Student: The target is a RING-type E3 ubiquitin transferase from Passeriformes, possibly just one domain of it.

Target sequence: MPGRSLTTNSNCPICQDTCEDVASTLPCHHQFCLGCILRWTERNPVCPLCRRTIVTVQFSDHGEDDYLEASITVPEELLDTDCPLSPSISD

Starting nanobody: QVQLVESGGGLVQAGGSLRLSCAASGITVSEFLMAWYRQDPGKQRALVARIRSDGSTKYDDSVKGRFTISRDNAKNTVHLQMNSLKPEDTAVYYCNAVDLYEGELYWGQGTQVTVSS

Backbone model:
Amino acid sequence: MPGRSLTTNSNCPICQDTCEDVASTLPCHHQFCLGCILRWTERNPVCPLCRRTIVTVQFSDHGEDDYLEASITVPEELLDTDCPLSPSISD
Amino acid sequence: QVQLVESGGGLVQAGGSLRLSCAASGITVSEFLMAWYRQDPGKQRALVARIRSDGSTKYDDSVKGRFTISRDNAKNTVHLQMNSLKPEDTAVYYCNAVDLYEGELYWGQGTQVTVSS
């Protein structure tokens, strides 16, 4: 039983409840409810358990054997794109 | 800075009771999702009980009817009343708070509960 069976056996560290849809974080491979980790990363894209930056969230859609991925927008501490995270922090 | 400090653990005979306390500072326990977890040697921490800001509770099946989570808002403290203790309840117990606003999990240092037969 892919995906769906696993969600009934895990308590999510964010909501402290069992998950309807389980998601895994990359690169650290920790598990959370899909909705919980997506909302969490909007606030702080760092794994709640190990504090590594989350790059990708993997999950199964209901009724599918394959997984899907969501890329997480990570604030660049560097900003290789002329982002305004340079030394000028005045606002 | 958030700090969670557990107390109340110890050695107790099977069938006995303990009351764990988690004193919080830096957060208001009535506004956060608060929980107790346990950790067995060689295993990851597992949820034992949690209480939401609206007061609703949830328990692991193995402790239902024996453990009660509660909070004392005036003292900013969360408790775990542990009755009818069994040797299988032996573990380190951790208080936990979830801060959805900042995206942080907070943990206490843990308190040892040992139940002898």

Tutor: All structures and binding outcomes here are computed rather than measured.

Student: The first candidate is L33N, numbering sequentially along each chain. In CDR1, Leu33 packs against target Cys15 and Gln16. What happens?

Tutor: Predicted binding is stronger, and this becomes the parent. Asn33 only grazes Gln16, and framework Tyr37 loses its contact with that residue. A polar side chain may suit this polar neighbor, though the contacts don't explain the gain.

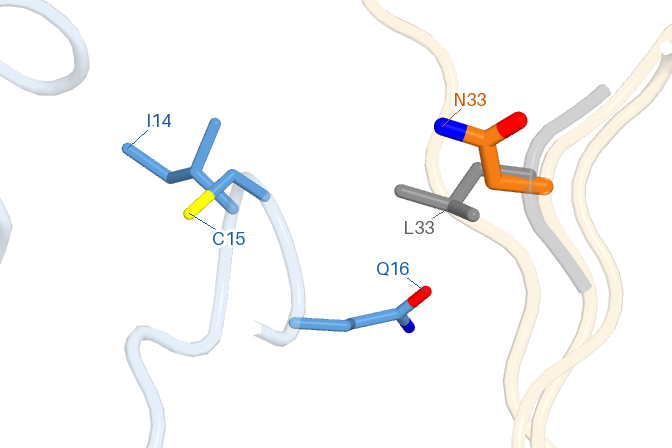
L33N near target Ile14, Cys15 and Gln16, with the old side chain gray, the new one orange and target residues blue. Only one of the repeated predictions is pictured each time, with dashes for its possible hydrogen bonds; the discussion ignores those that don't recur across predictions.

Student: What about E102R/G103P in CDR3? Glu102 brushes target Asn44, and the Gly103 backbone hydrogen-bonds to it.

Tutor: It scores far below the parent, with no reliable binding pose. Proline restricts the backbone and lacks an amide hydrogen, while arginine may be repelled by nearby target Arg43. Either could be responsible.

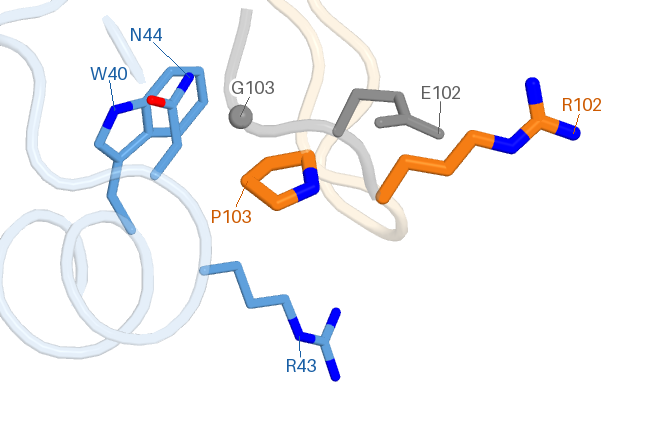
E102R/G103P near target Trp40, Arg43 and Asn44.

Student: And L100E/G103A? Leu100 rests on target Trp40, and Gly103 has that bond to Asn44.

Tutor: Predicted affinity rises, so both mutations carry forward. Glu100 lies against target Ile14 and Cys15, while Ala103 keeps the backbone bond and packs on the target's helical Trp40 and Arg43. Binder Glu102 gains a salt bridge to Arg43, and binder Arg52 a hydrogen bond to the Cys15 backbone. CDR3 seems better seated, though neither mutation can be credited alone.

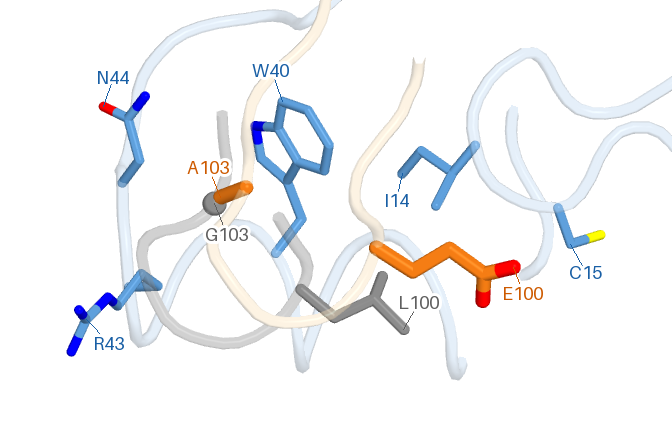
L100E/G103A beside target Ile14, Cys15, Trp40, Arg43 and Asn44.

Student: How does L105M fare? In CDR3, Leu105 touches target Trp40 and Pro48.

Tutor: Predicted binding is essentially unchanged, and the parent stays. Met105 keeps both contacts and also reaches target Pro13, so this greasy patch apparently accepts either side chain.

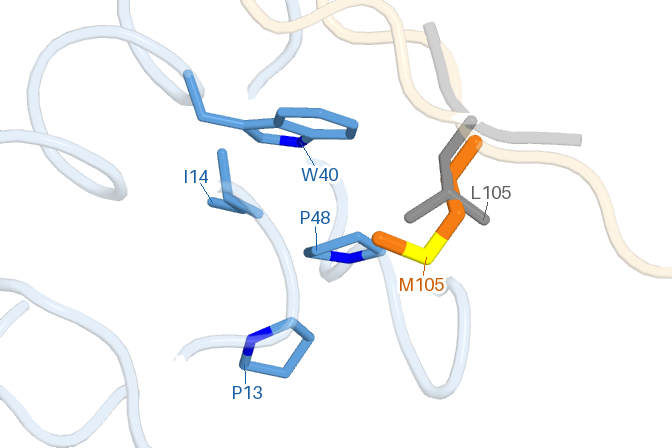
L105M among target Pro13, Ile14, Trp40 and Pro48.

Student: Take R50Y/D99G/E100W/E102K. In CDR2, Arg50 hydrogen-bonds to the backbone of target Gln16 and pairs with Asp17. Asp99 skims target Trp40, Glu100 meets Ile14 and Cys15, and Glu102 pairs with Arg43.

Tutor: Predicted affinity falls steeply, and no trustworthy pose emerges. Tyr50 cannot form a salt bridge, and Lys102 would bring like charge toward Arg43, which plausibly contributes.

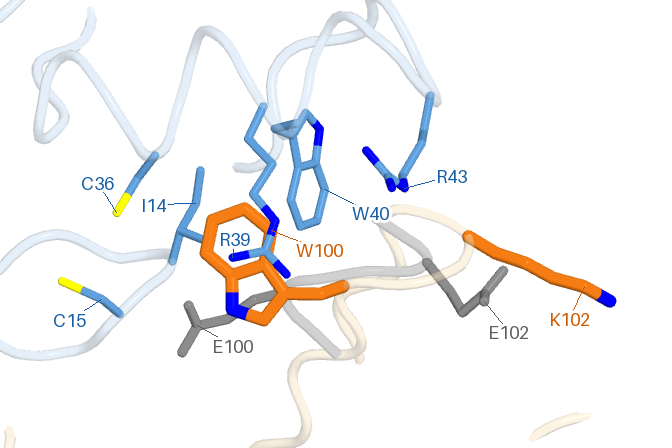
E100W and E102K near target Ile14, Cys15, Cys36, Arg39, Trp40 and Arg43.

Student: What of N33V/N96A/Y101F/A103V? Asn33 grazes target Ile14 and Gln16, and CDR3's Asn96 hydrogen-bonds to Gln16. Tyr101 brushes target Arg43, and Ala103 touches Trp40, Arg43 and Asn44.

Tutor: The modelled interface deteriorates badly, and the nanobody shifts. Val33 packs on Gln16, Val103 retains only Arg43, and Ala96 and Phe101 make no lasting contact. Binder Val98 and Glu100 leave Ile14. Lost hydrogen bonds and a branched residue at 103 may together unseat CDR3.

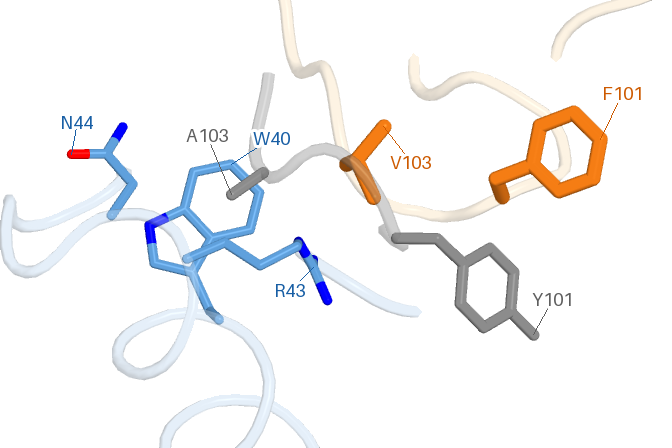
A103V and Y101F near target Trp40, Arg43 and Asn44.

Student: And V98I/D99E/A103I/E104P, all in CDR3? Val98 packs against target Ile14, Asp99 and Glu104 skim Trp40, and Ala103 sits against Trp40 and Arg43.

Tutor: Predicted binding is much weaker, with no dependable pose. Extra bulk and a rigid proline could distort the loop, but their effects can't be separated.

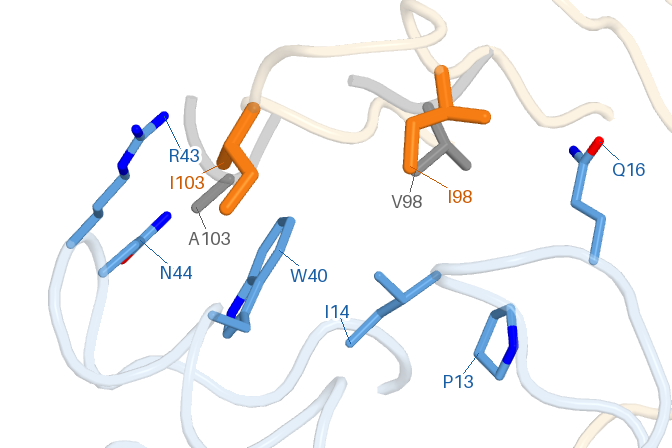
V98I and A103I near target Pro13, Ile14, Gln16, Trp40, Arg43 and Asn44.

Student: Next is A35V/R50E. In CDR1, Ala35 lightly touches target Gln16, while Arg50 holds Gln16 and Asp17.

Tutor: This is predicted to impair binding. Val35 and Glu50 both pack on Gln16, but position 50 loses its hydrogen bond and salt bridge, and binder Asn96 lets go of Gln16. Placing an acid near Asp17 is a likely cost.

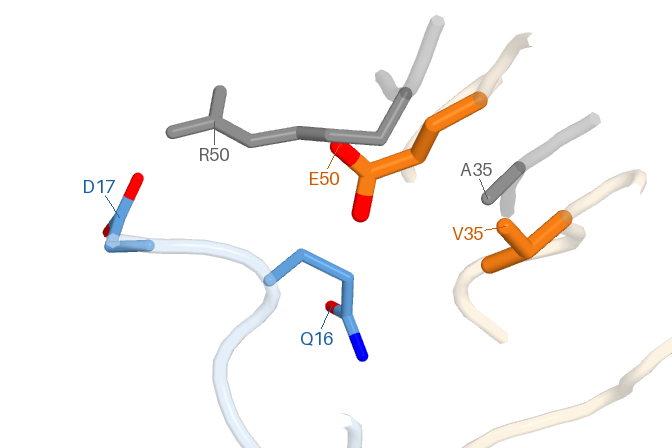
A35V/R50E beside target Gln16 and Asp17.

Student: What does D99W do by itself? Asp99 has only a glancing contact with target Trp40.

Tutor: Predicted affinity drops sharply. Trp99 touches Trp40 just as lightly, so the contacts offer no explanation. Perhaps aspartate supports the shape of CDR3.

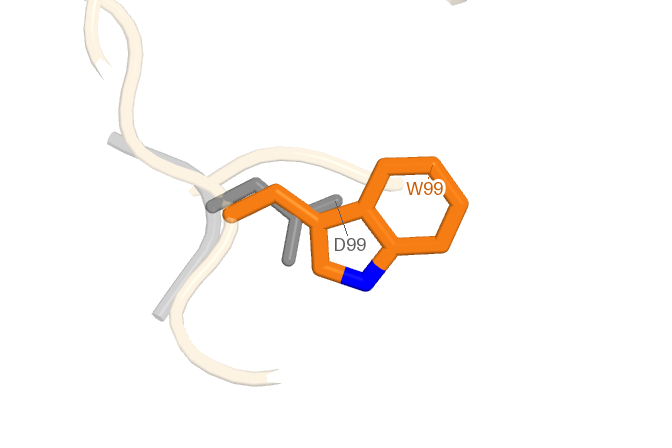
D99W, with no target residue close enough to draw.

Student: Consider A35H/R50Y/D99W/E100Y. Ala35 grazes target Gln16, Arg50 holds Gln16 and Asp17, Asp99 skims Trp40, and Glu100 meets Ile14 and Cys15.

Tutor: It scores far below the parent, and its placement is uncertain. D99W is damaging alone, and the further rings may crowd the target's loop while giving up the salt bridge from 50.

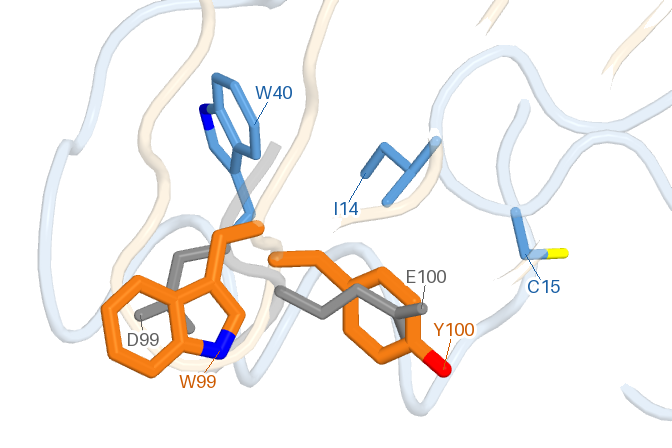
E100Y and D99W near target Ile14, Cys15 and Trp40.

Student: How about N33S/A103M? Asn33 brushes target Ile14 and Gln16, and Ala103 packs on Trp40 and Arg43 while bonding to Asn44.

Tutor: Predicted binding is weaker. Ser33 hydrogen-bonds to Gln16 and Met103 reaches target Arg39, but the Asn44 bond disappears. Binder Val98 also loses Ile14, and Glu100 loses Cys15. The longer side chain may displace CDR3, outweighing the new contacts.

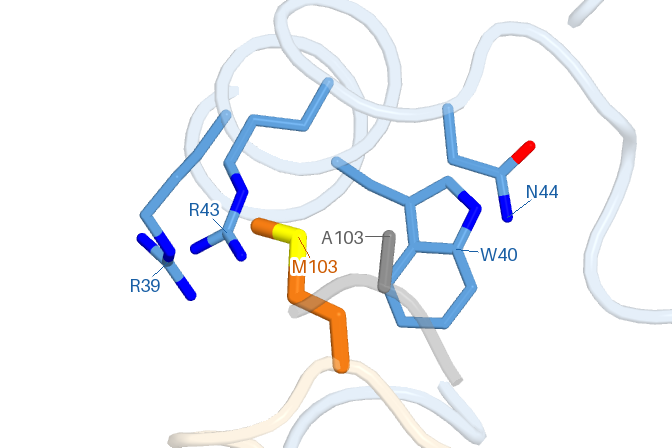
A103M against target Arg39, Trp40, Arg43 and Asn44.

Student: And N33G/A35S/N96K/E104K? Asn33 and Ala35 graze target Gln16, Asn96 hydrogen-bonds to it, and Glu104 skims Trp40.

Tutor: Predicted affinity falls a long way, and no convincing pose is found. A long lysine may not fit beside Gln16, and the added positive charge may suit the arginine-bearing target helix poorly.

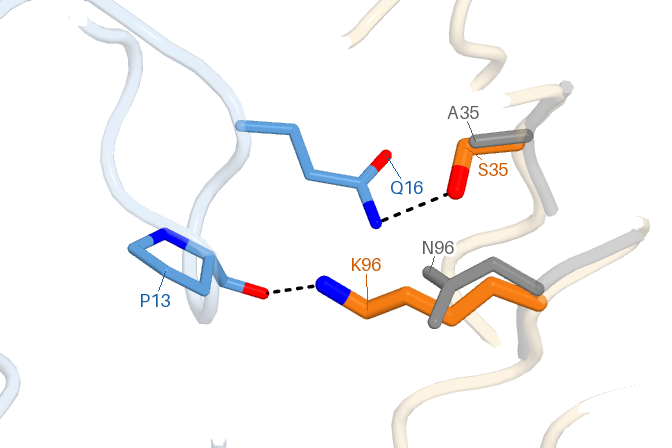
N96K and A35S near target Pro13 and Gln16.

Student: What about R50K/Y101L? Arg50 packs on target Gln16, bonds to its backbone and pairs with Asp17. Tyr101 brushes Arg43.

Tutor: The modelled interface deteriorates markedly. Lys50 keeps the bond and salt bridge but loses the packing, and the Leu101 backbone bonds to Arg43. Binder Leu47 and Lys58 lose target Asn11, and Arg52 loses Cys15. Arginine's shape may matter beyond its charge, though Y101L could share the blame.

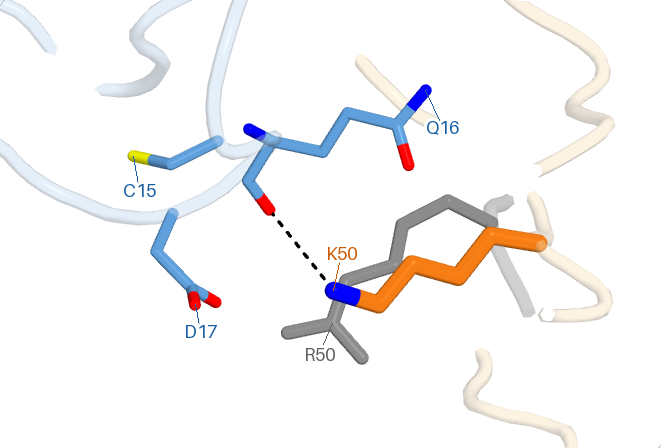
R50K beside target Cys15, Gln16 and Asp17.

Student: Take A35P/R52K/D54S/L105M. Ala35 grazes target Gln16, and Leu105 touches Trp40 and Pro48. In CDR2, Arg52 bonds to the backbone of target Cys15, while Asp54 has no stable contact.

Tutor: Predicted affinity rises, making this the parent. Pro35 packs on Gln16, and Lys52 keeps the Cys15 bond while adding a salt bridge to Asp17. Ser54 stays clear of the target, and Met105 trades Trp40 for Pro13. Binder Asn33 now hydrogen-bonds to Gln16 in place of Asn96. Since L105M alone is neutral, a closer fit around Gln16 and Asp17 is the likelier cause.

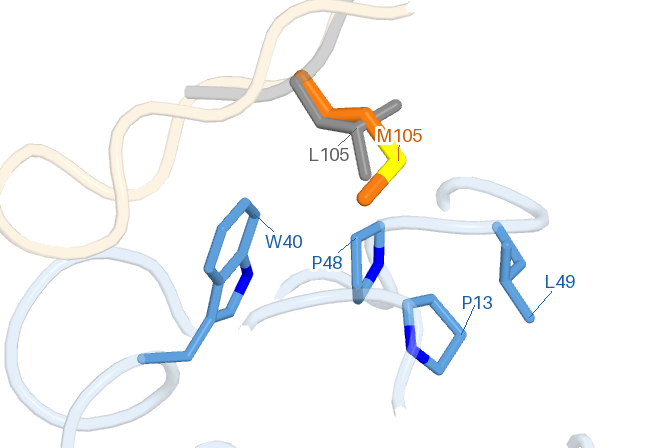
L105M near target Pro13, Trp40, Pro48 and Leu49.

Student: How does V98P/A103G fare? Val98 rests on target Ile14, and Ala103 packs on Trp40, Arg43 and Asn44.

Tutor: It scores below the parent. Pro98 still meets Ile14 and Gly103 keeps the backbone bond to Asn44, but the packing at 103 is gone, as is binder Glu102's salt bridge. Alanine's methyl group probably helps hold the loop against the helix.

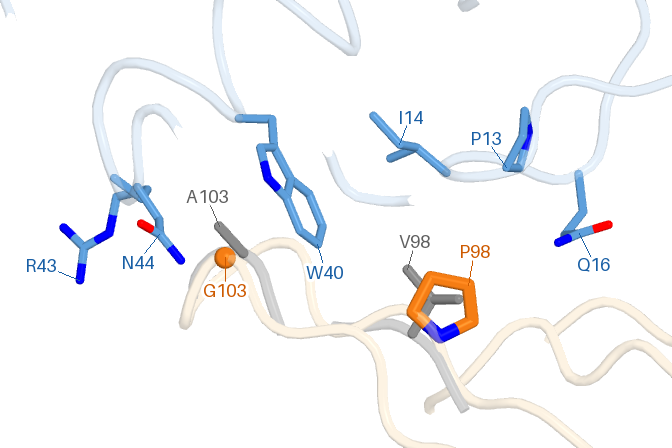
V98P/A103G near target Pro13, Ile14, Gln16, Trp40, Arg43 and Asn44.

Student: And V98I/E100L? Both old residues touch target Ile14, and Glu100 also meets Cys15.

Tutor: Predicted binding is far weaker. Ile98 and Leu100 make only glancing contacts, binder Lys52 loses Cys15, and Glu102 parts from target Arg43. Greasier side chains apparently don't ensure a closer fit.

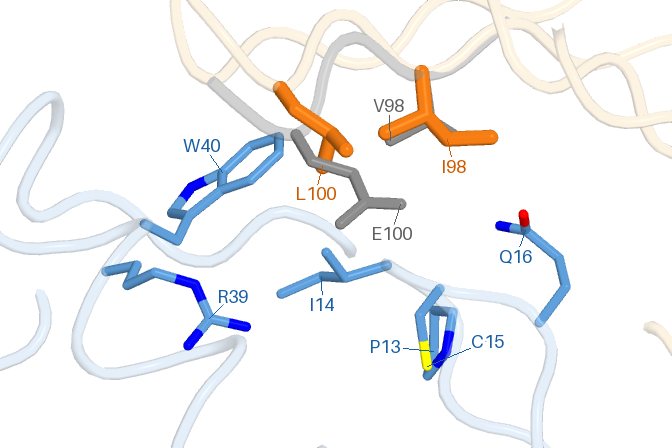
V98I/E100L near target Pro13, Ile14, Cys15, Gln16, Arg39 and Trp40.

Student: What of K52R/E100L? Lys52 holds target Cys15 and Asp17, and Glu100 lies against Ile14 and Cys15.

Tutor: The pair is predicted to impair binding. Arg52 retains only Asp17, Leu100 just brushes Ile14, and binder Glu102 and Ala103 lose target Arg43. The Glu102 salt bridge vanishes in both E100L candidates, suggesting that Glu100 helps position CDR3.

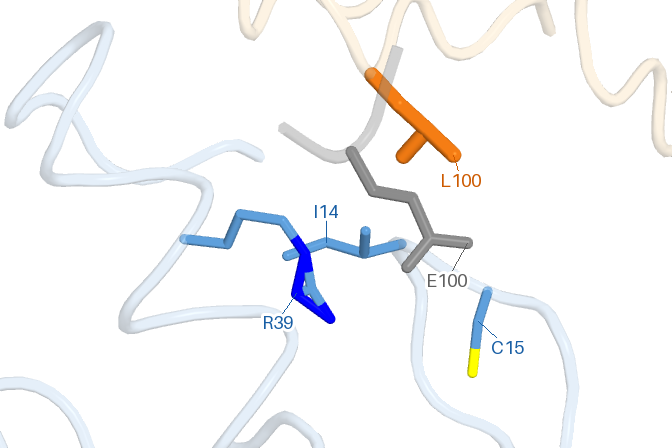
E100L near target Ile14, Cys15 and Arg39.

Student: And Y101R? Tyr101 lightly touches target Arg43.

Tutor: Predicted affinity holds about level, and the parent stays. Arg101 touches Arg43 just as lightly, so this side chain probably contributes little directly.

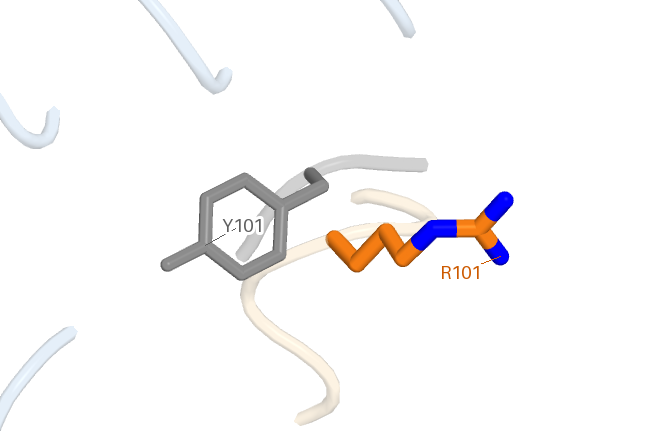
Y101R, with no target residue near enough to show.

Student: Which design is best overall?

Tutor: The one combining L33N, A35P, R52K, D54S, L100E, G103A and L105M. It scores far above the start, with a confidently modelled interface.

Final sequence: QVQLVESGGGLVQAGGSLRLSCAASGITVSEFNMPWYRQDPGKQRALVARIKSSGSTKYDDSVKGRFTISRDNAKNTVHLQMNSLKPEDTAVYYCNAVDEYEAEMYWGQGTQVTVSS

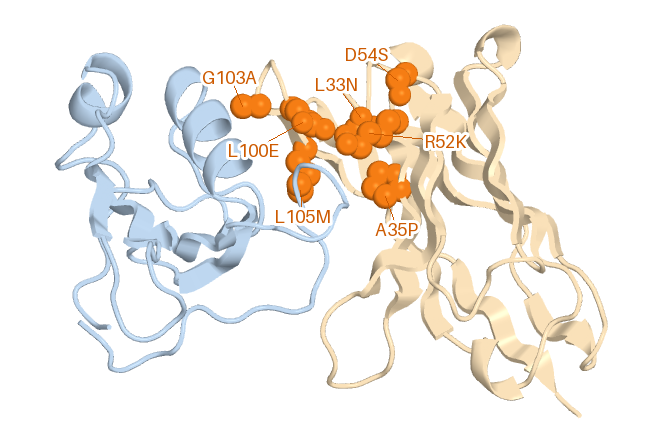
The whole final complex, with the target pale blue, the binder pale orange and side chains that differ from the start as orange spheres.

Student: What does this target want from a binder?

Tutor: The predictions favor holding its Asn11 to Asp17 loop and its Trp40 helix together. Target Gln16 suits a polar binder residue at 33 and compact packing at 35. Target Asp17 suits positive charges, supplied by Arg50, Lys52 and Lys58. In CDR3, Val98 and Glu100 cover target Ile14, Glu102 pairs with Arg43, and a small Ala103 fits against Trp40 while its backbone bonds to Asn44. Leucine or methionine serves at 105, beside target Pro48.

The predictions disfavor tryptophan at 99. Candidates also score lower when they replace Arg50, reverse the charge at 102, put leucine back at 100 or go larger than alanine at 103, although those mutations always come with others.